# Minibinder changes against a CheW-like domain-containing protein

The target was a CheW-like domain-containing protein from Aurantimonadaceae.

Target sequence: MSQITETNDPSLQDYLTVALGDDLFGIKVALVHEVLDPPAMTRVPNAPAFAPGLVNVRGNVLPLIDLRNRFGMEPTTDTESTRLIVSEVAAAGETFHVGIKTDAVFEVIHVRAAEVEAMPEYGTRWPSRYLDGVVRQDGRFVVLLDVERLLEDA

Starting binder: MDREAALELLAALASRLPPRERELLAALIVGGLEEEGLSSFARRLEDREVGREIKEVARELRGRPPPESLEEFFRRYAFARRFFRLAAER

The two are predicted to dock like this:
Amino acid sequence: MSQITETNDPSLQDYLTVALGDDLFGIKVALVHEVLDPPAMTRVPNAPAFAPGLVNVRGNVLPLIDLRNRFGMEPTTDTESTRLIVSEVAAAGETFHVGIKTDAVFEVIHVRAAEVEAMPEYGTRWPSRYLDGVVRQDGRFVVLLDVERLLEDA
Amino acid sequence: MDREAALELLAALASRLPPRERELLAALIVGGLEEEGLSSFARRLEDREVGREIKEVARELRGRPPPESLEEFFRRYAFARRFFRLAAER
């Protein structure tokens, strides 16, 4: 007999599906504050490439996080599909909101822990320490991000 | 002026700036709090009184090299956010 949870089902997580190029990623909905068209960025002098500037979201100044740079992907230009995701993260012992720019935003998927597969430990694309894992949705893999760990130094 | 007093003054001055100038000041703070950068920024402000006050504060702060780590970047951002969050919420 399989195990049955008698309380809230902590094994069920909702992820917002986003695109970076041809790859699909998931961000925990619980961490998503809002999704916006990307505002203009103010460049931070001498900033690290993964966090090149700041954006203003209704008077709140947030760092913009360049996931493409973080993953070693080629830069791209904004399109009408480009979105900014305001997400909660923990860094340097504090909690912040950051802006994560994505190529597109799709639907929310409902993920059970049993559906999550481990990403093989290769030194090539996305280190498993930054991920909750990977799931298959509609014949495609969705890489589930742990946004809080994603922004930690290696 | 000690560093905490200088920071509180920058936050008060930032609230008197248009949003674009507040963003530029935040970027300068995150990028290293360089006296030269702050003084140059202050000279470009239309509000000459605020510019003069920021220039005086700039002399009390010490610049730091660019962040070499994500942790250092977020520490400087937390610093800037604290002051500009207060200003932006008004």

No binding was measured; all structures and effects here are predictions.

## G31A, S69N, R81S

In the binder, Gly31 (helix 2) grazed target Val44 and Pro45, and loop residue Ser69 grazed Asp153. Arg81 (helix 5) formed a salt bridge with target Glu94, hydrogen-bonded to Thr95's backbone and rested on Phe96.

These changes made for a much worse predicted binder than the starting baseline. No reliable pose emerged, perhaps partly because serine offered neither arginine's reach nor its charge.

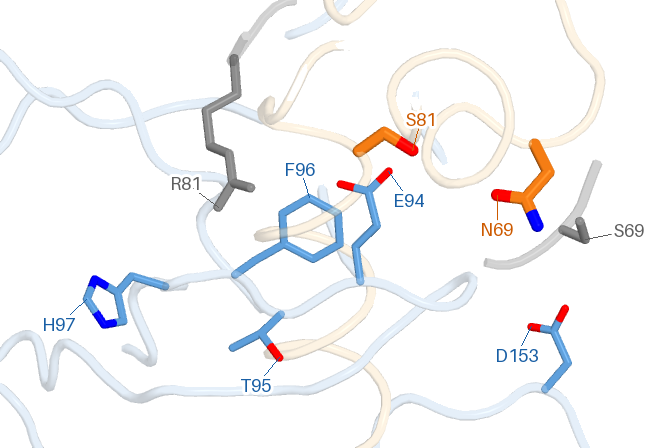
R81S and S69N on the earlier pose near target Glu94, Phe96 and Asp153, with old side chains gray, new ones orange and target residues blue. Here and below, any dashes link polar atoms that lie close in one sampled model; the text goes by what most predictions agree on, which may be fewer bonds.

## E23D, A26E, A88S

Glu23 (helix 2) hydrogen-bonded to target Asn56, while Ala26 brushed Leu54 and Ala88 (helix 5) brushed Gly59 and Asn60.

The changes badly hurt predicted binding, leaving placement uncertain. Aspartate may have fallen short of Asn56, and Glu26 would have brought charge beside a hydrophobic residue.

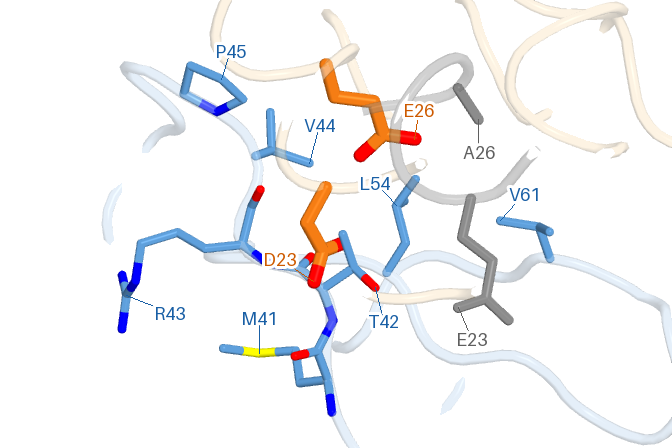
E23D and A26E on the earlier pose near target Thr42, Val44 and Leu54.

## R20E, E71L, Y77F

Arg20 (helix 2) hydrogen-bonded to target Thr42. On helix 5, Glu71 skimmed target Ala92 and Asp153, while Tyr77 hydrogen-bonded to Val61's backbone and lay against Leu62, Pro63 and Phe96.

For predicted binding, the combination was very harmful, with no dependable pose. It removed both hydrogen-bond donors, though neither loss was tested alone.

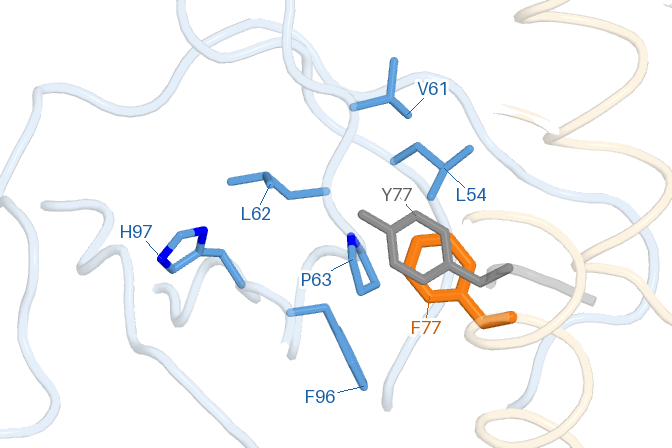
Y77F beside target Val61, Pro63 and Phe96.

## E23S, Y77E, A88P

Binder Glu23 held target Asn56, Tyr77 covered the Val61–Pro63 stretch, and Ala88 lay near Gly59.

Predicted affinity fell steeply relative to the baseline, and the pose was unresolved. Glutamate probably suited that hydrophobic stretch poorly, and proline could have disrupted helix 5.

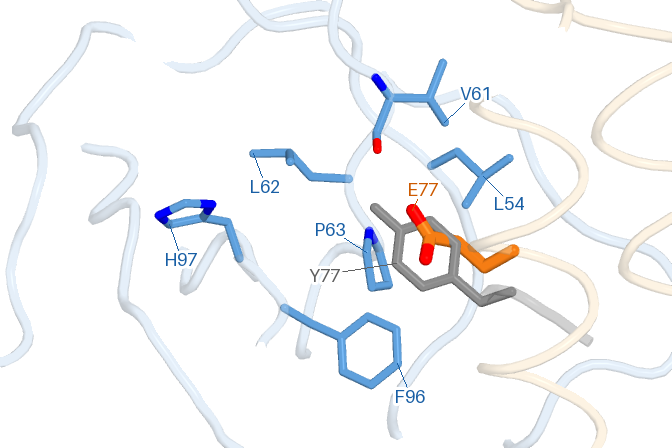
Y77E beside target Leu54, Val61 and Pro63.

## E23L, A78S, R81Q

Binder Glu23 bonded to target Asn56, Ala78 (helix 5) leaned on Phe96, and Arg81 paired with Glu94.

The modelled hold became far looser, without a trustworthy pose. Leucine could not hydrogen-bond, nor glutamine form a salt bridge, and either may have mattered.

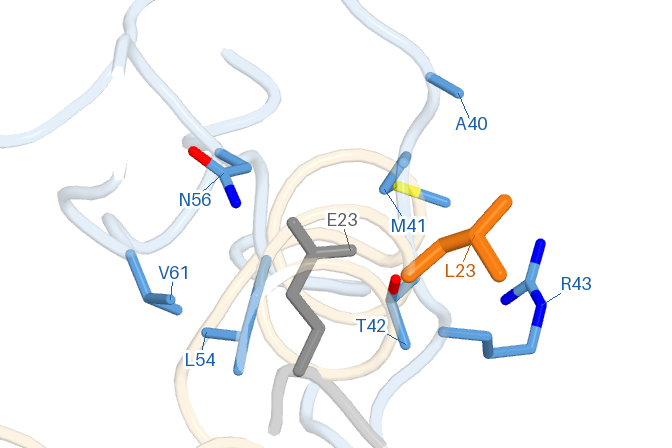
E23L on the earlier pose near target Thr42, Leu54 and Asn56.

## L24Q, E71R, R81F

Leu24 (helix 2) only grazed target Thr42, Glu71 skimmed Ala92 and Asp153, and Arg81 engaged Glu94 through Phe96.

The predicted complex was much looser than the baseline's and could not be placed reliably. Phenylalanine's inability to replace Arg81's polar bonds was one possible cause.

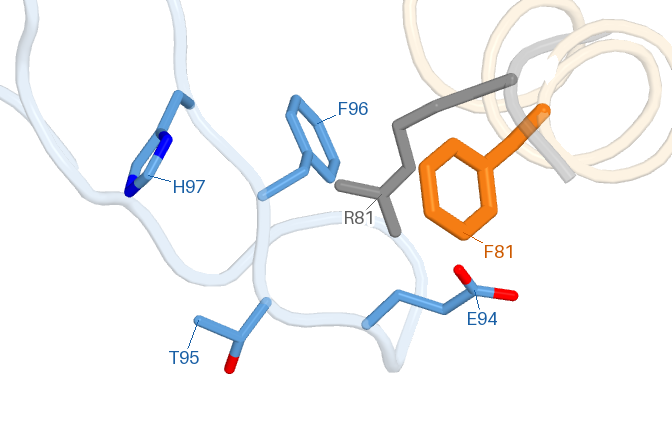
R81F beside target Glu94, Thr95 and Phe96.

## L70I, R75L, R81L

On helix 5, Leu70 nestled against target Phe50, Leu151 and Glu152, its backbone bonding to Asp153. Arg75 brushed target Ala92, and Arg81 paired with Glu94.

This made for a far worse predicted binder, with no settled pose. Removing two positive charges near an acidic residue may have contributed.

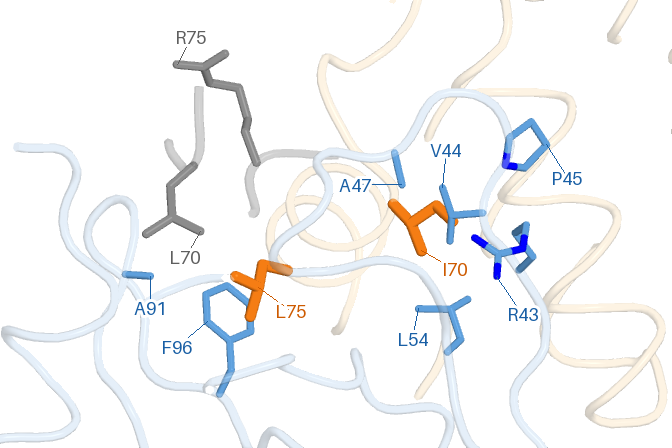
L70I and R75L on the earlier pose, with target Val44, Ala91 and Phe96.

## E71R, F73Y, Y77V

Binder Glu71 skimmed target Ala92 and Asp153, Phe73 (helix 5) touched Pro48, Ala51 and Pro63, and Tyr77 bonded to Val61's backbone.

The changes greatly helped predicted binding, and this mutant became the baseline. The pose shifted. Tyr73 hydrogen-bonded to target Ala51's backbone and additionally reached Val44 and Ala47, Val77 fitted against Leu54 and Val61–Pro63, and Arg71 settled on Ala92. Binder Arg75 gained a salt bridge with target Glu94, and Phe74 traded Ala91 for Ile65.

The new hydroxyl anchor and a smaller hydrophobic residue at 77 plausibly allowed a better seating, though no change was isolated. Tyr77's hydrogen bond was evidently dispensable here.

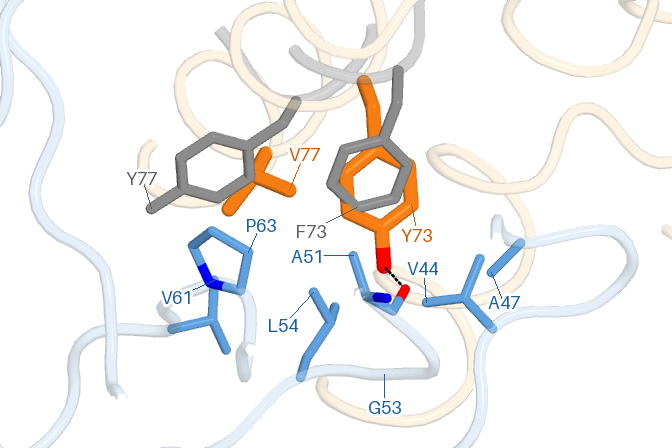
F73Y and Y77V among target Ala51, Leu54, Val61 and Pro63.

## L70A, R85Q, A88E

Binder Leu70 now touched target Phe50 and Leu151; Arg85 and Ala88, on helix 5, had no lasting contacts.

For predicted binding, these changes were beneficial, and they were carried forward. Ala70 kept target Phe50 and bonded through its backbone to Asp153, Gln85 hydrogen-bonded to Asn60, and Glu88 stayed free. Binder Gly31 gained a backbone bond to target Asn46 and Phe74 reached Phe50, while Arg75's salt bridge and some hydrophobic contacts lapsed. The added hydrogen bonds may have outweighed those losses.

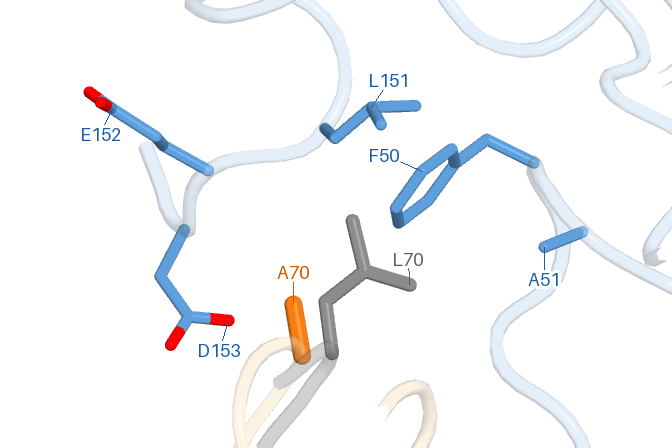
L70A beside target Phe50, Leu151 and Asp153.

## V77N, A78E, R81Q

Binder Val77 sat against target Leu54 and Pro63, Ala78 grazed Glu94, and Arg81 now rested on Val61.

Predicted affinity dropped sharply from the new baseline. Asn77 lost target Leu54, Gln81 made only glancing contacts, and Glu78 approached Glu94. Poorer hydrophobic packing and charge repulsion were both likely contributors.

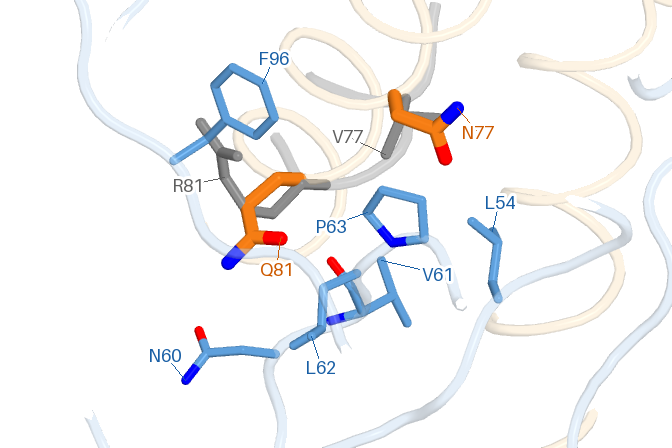
V77N and R81Q near target Leu54, Val61 and Pro63.

## P65A, F74H, F84L

Binder loop residue Pro65 touched target Asn46. On helix 5, Phe74 lay among target Phe50, Pro63, Ile65, Phe96 and Leu151, and Phe84 covered Asn56, Gly59 and Val61.

The computed hold was much looser. Ala65 kept its contact, but His74 retained only target Pro63 and Phe96, and Leu84 only Val61. Binder Gly31 and Arg71 also lost their contacts. The smaller replacements probably underfilled both sites.

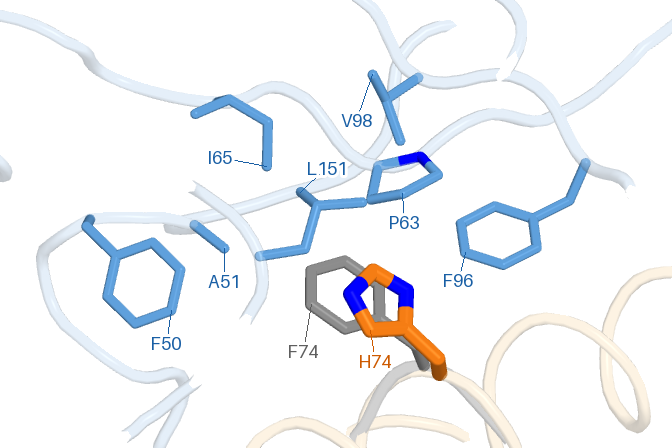
F74H among target Phe50, Pro63, Ile65, Phe96 and Leu151.

## R20Q, L24F, A27N

On helix 2, Arg20 bonded to target Thr42, Leu24 grazed it, and Ala27 sat against Val44.

The complex was predicted to be far looser than the baseline's, its geometry uncertain. Larger side chains at 24 and 27 may have crowded this target loop.

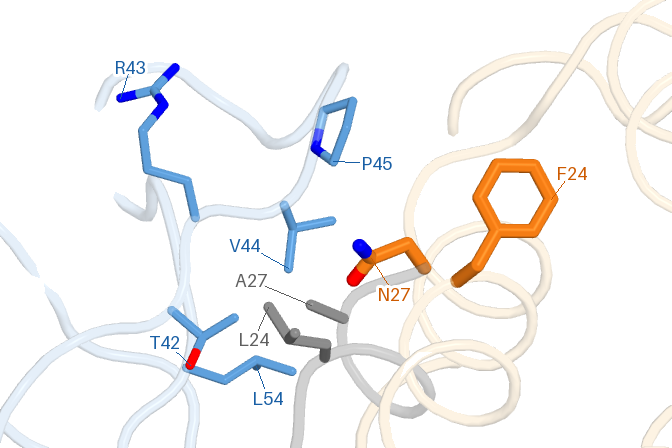
A27N and L24F along target Thr42 through Pro45.

## Y73D, F74D, F84L

Binder Tyr73 was anchored to target Ala51, Phe74 filled the hydrophobic patch around Ile65, and Phe84 covered Gly59 and Val61.

These changes made for a much worse predicted binder, with no credible pose. Short, charged aspartates were probably costly to bury where aromatic rings had been.

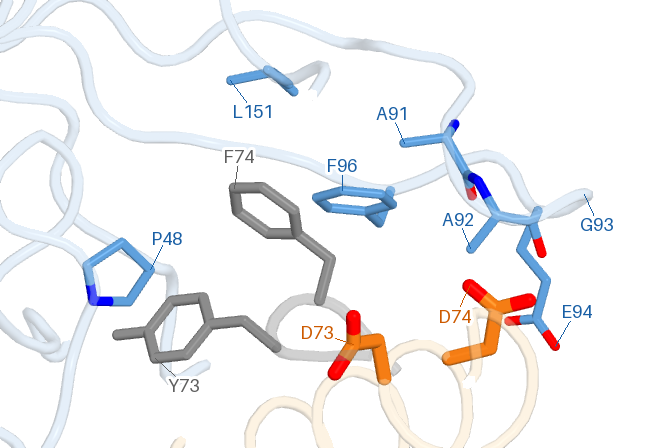
Y73D and F74D on the earlier pose, with target Pro48, Phe96 and Leu151.

## E23D, G31P, R75F

Binder Glu23 bonded to target Asn56, Gly31's backbone bonded to Asn46, and Arg75 brushed Ala92.

The changes severely hurt predicted binding, and no pose was dependable. Proline may have distorted helix 2, while aspartate again shortened the reach toward Asn56.

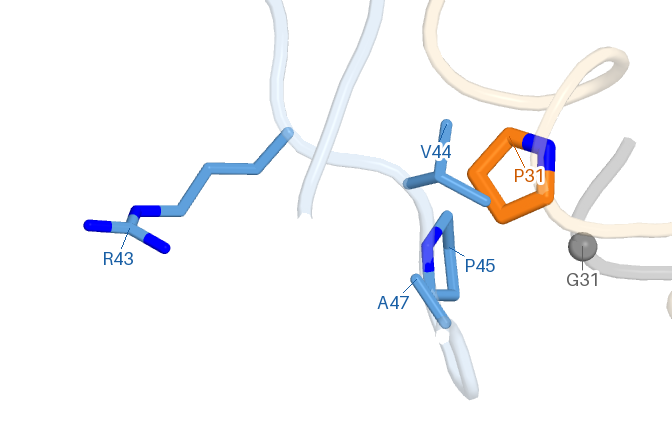
G31P on the earlier pose beside target Val44, Pro45 and Ala47.

## R20Q, P67V, A80Y

Binder Arg20 bonded to target Thr42, loop residue Pro67 rested on Asn46, and Ala80 (helix 5) skimmed Val61.

For modelled binding, this was very harmful. Gln20 and Tyr80 found no stable partners, and Val67 merely brushed target Asn46 and Pro48. Binder Ala27 also lost target Val44, and Phe84 lost Gly59, suggesting a loosening beyond the changed positions.

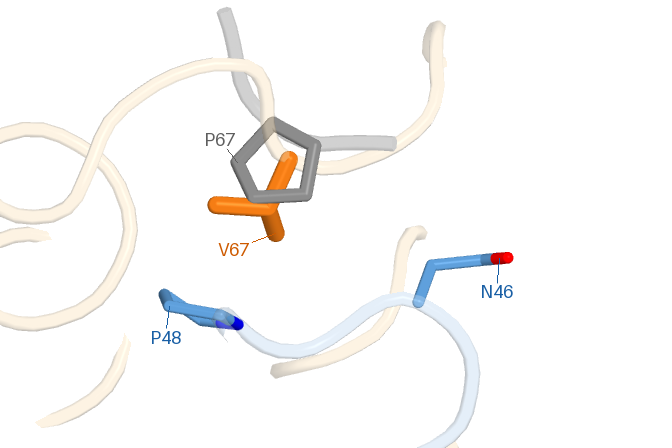
P67V beside target Asn46 and Pro48.

## L24E, S69N, F84Q

Binder Leu24 and Ser69 lightly touched target Thr42 and Asp153, respectively, while Phe84 spanned Asn56, Gly59 and Val61.

Expected affinity fell far below the baseline's. Glu24 and Asn69 remained marginal, and Gln84 kept only target Val61, making loss of the ring the most visible explanation.

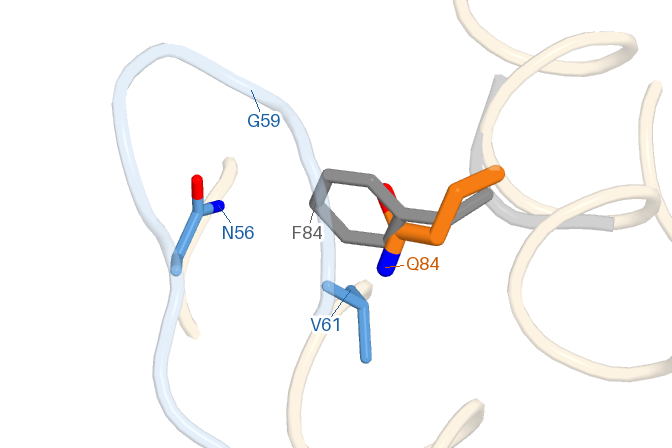
F84Q beside target Asn56, Gly59 and Val61.

## E23P, A70I, F84Y

Binder Glu23 bonded to target Asn56, Ala70 met Phe50 and Asp153, and Phe84 lay across Asn56, Gly59 and Val61.

The predicted hold was far looser. Pro23 touched target Thr42 instead of Asn56, Tyr84 kept only Val61, and Ile70 preserved alanine's contacts. Binder Phe74 traded target Phe50 for Val98, and Arg75 regained its Glu94 salt bridge. Losing both grips on Asn56 may have outweighed that gain.

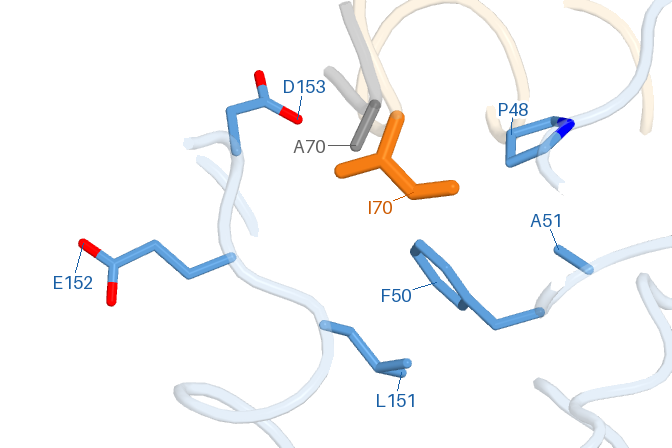
A70I beside target Phe50, Leu151 and Asp153.

## The resulting design

The best design carried L70A, E71R, F73Y, Y77V, R85Q and A88E. It was predicted to bind far better than the start, with a confidently modelled interface.

Final binder: MDREAALELLAALASRLPPRERELLAALIVGGLEEEGLSSFARRLEDREVGREIKEVARELRGRPPPESAREYFRRVAFARRFFQLAEER

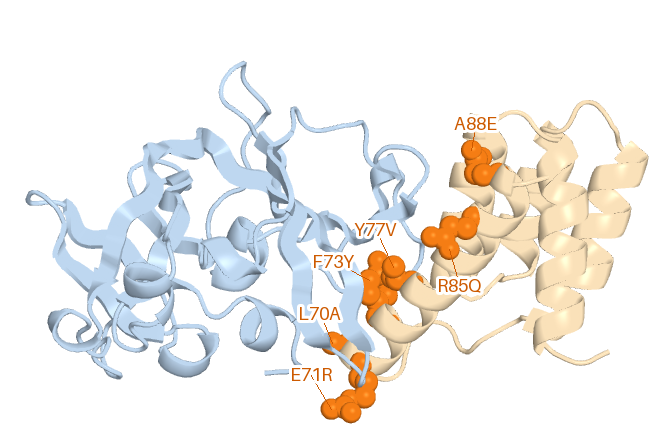
The final complex, with the target pale blue, the binder pale orange and side chains differing from the start as orange spheres.

## What the target wanted

Every mutant combined changes, so these preferences were inferred. The predictions favored a hydrophobic face on binder helix 5: Phe74 among target Phe50, Pro63, Ile65, Phe96 and Leu151; compact Val77 against Leu54 and Pro63; and Phe84 over Asn56, Gly59 and Val61. Beside these, Tyr73 offered both a ring and a hydrogen bond to target Ala51, alanine sufficed at 70, and Arg71 and Arg81 rested on target Ala92 and Val61.

Around that core, they favored polar links from binder Arg20 to target Thr42, Glu23 to Asn56, Gly31 and Glu34 to Asn46, and Gln85 to Asn60, with small Ala27 against Val44 and loop prolines 65 and 67 against Asn46.

They disfavored mutants with acidic residues at 73, 74 or 77, polar replacements for Phe74 or Val77, negative charge near target Glu94, or new prolines in helices. Every mutant replacing binder Arg20, Glu23, Arg81 or Phe84 was also predicted to bind much worse.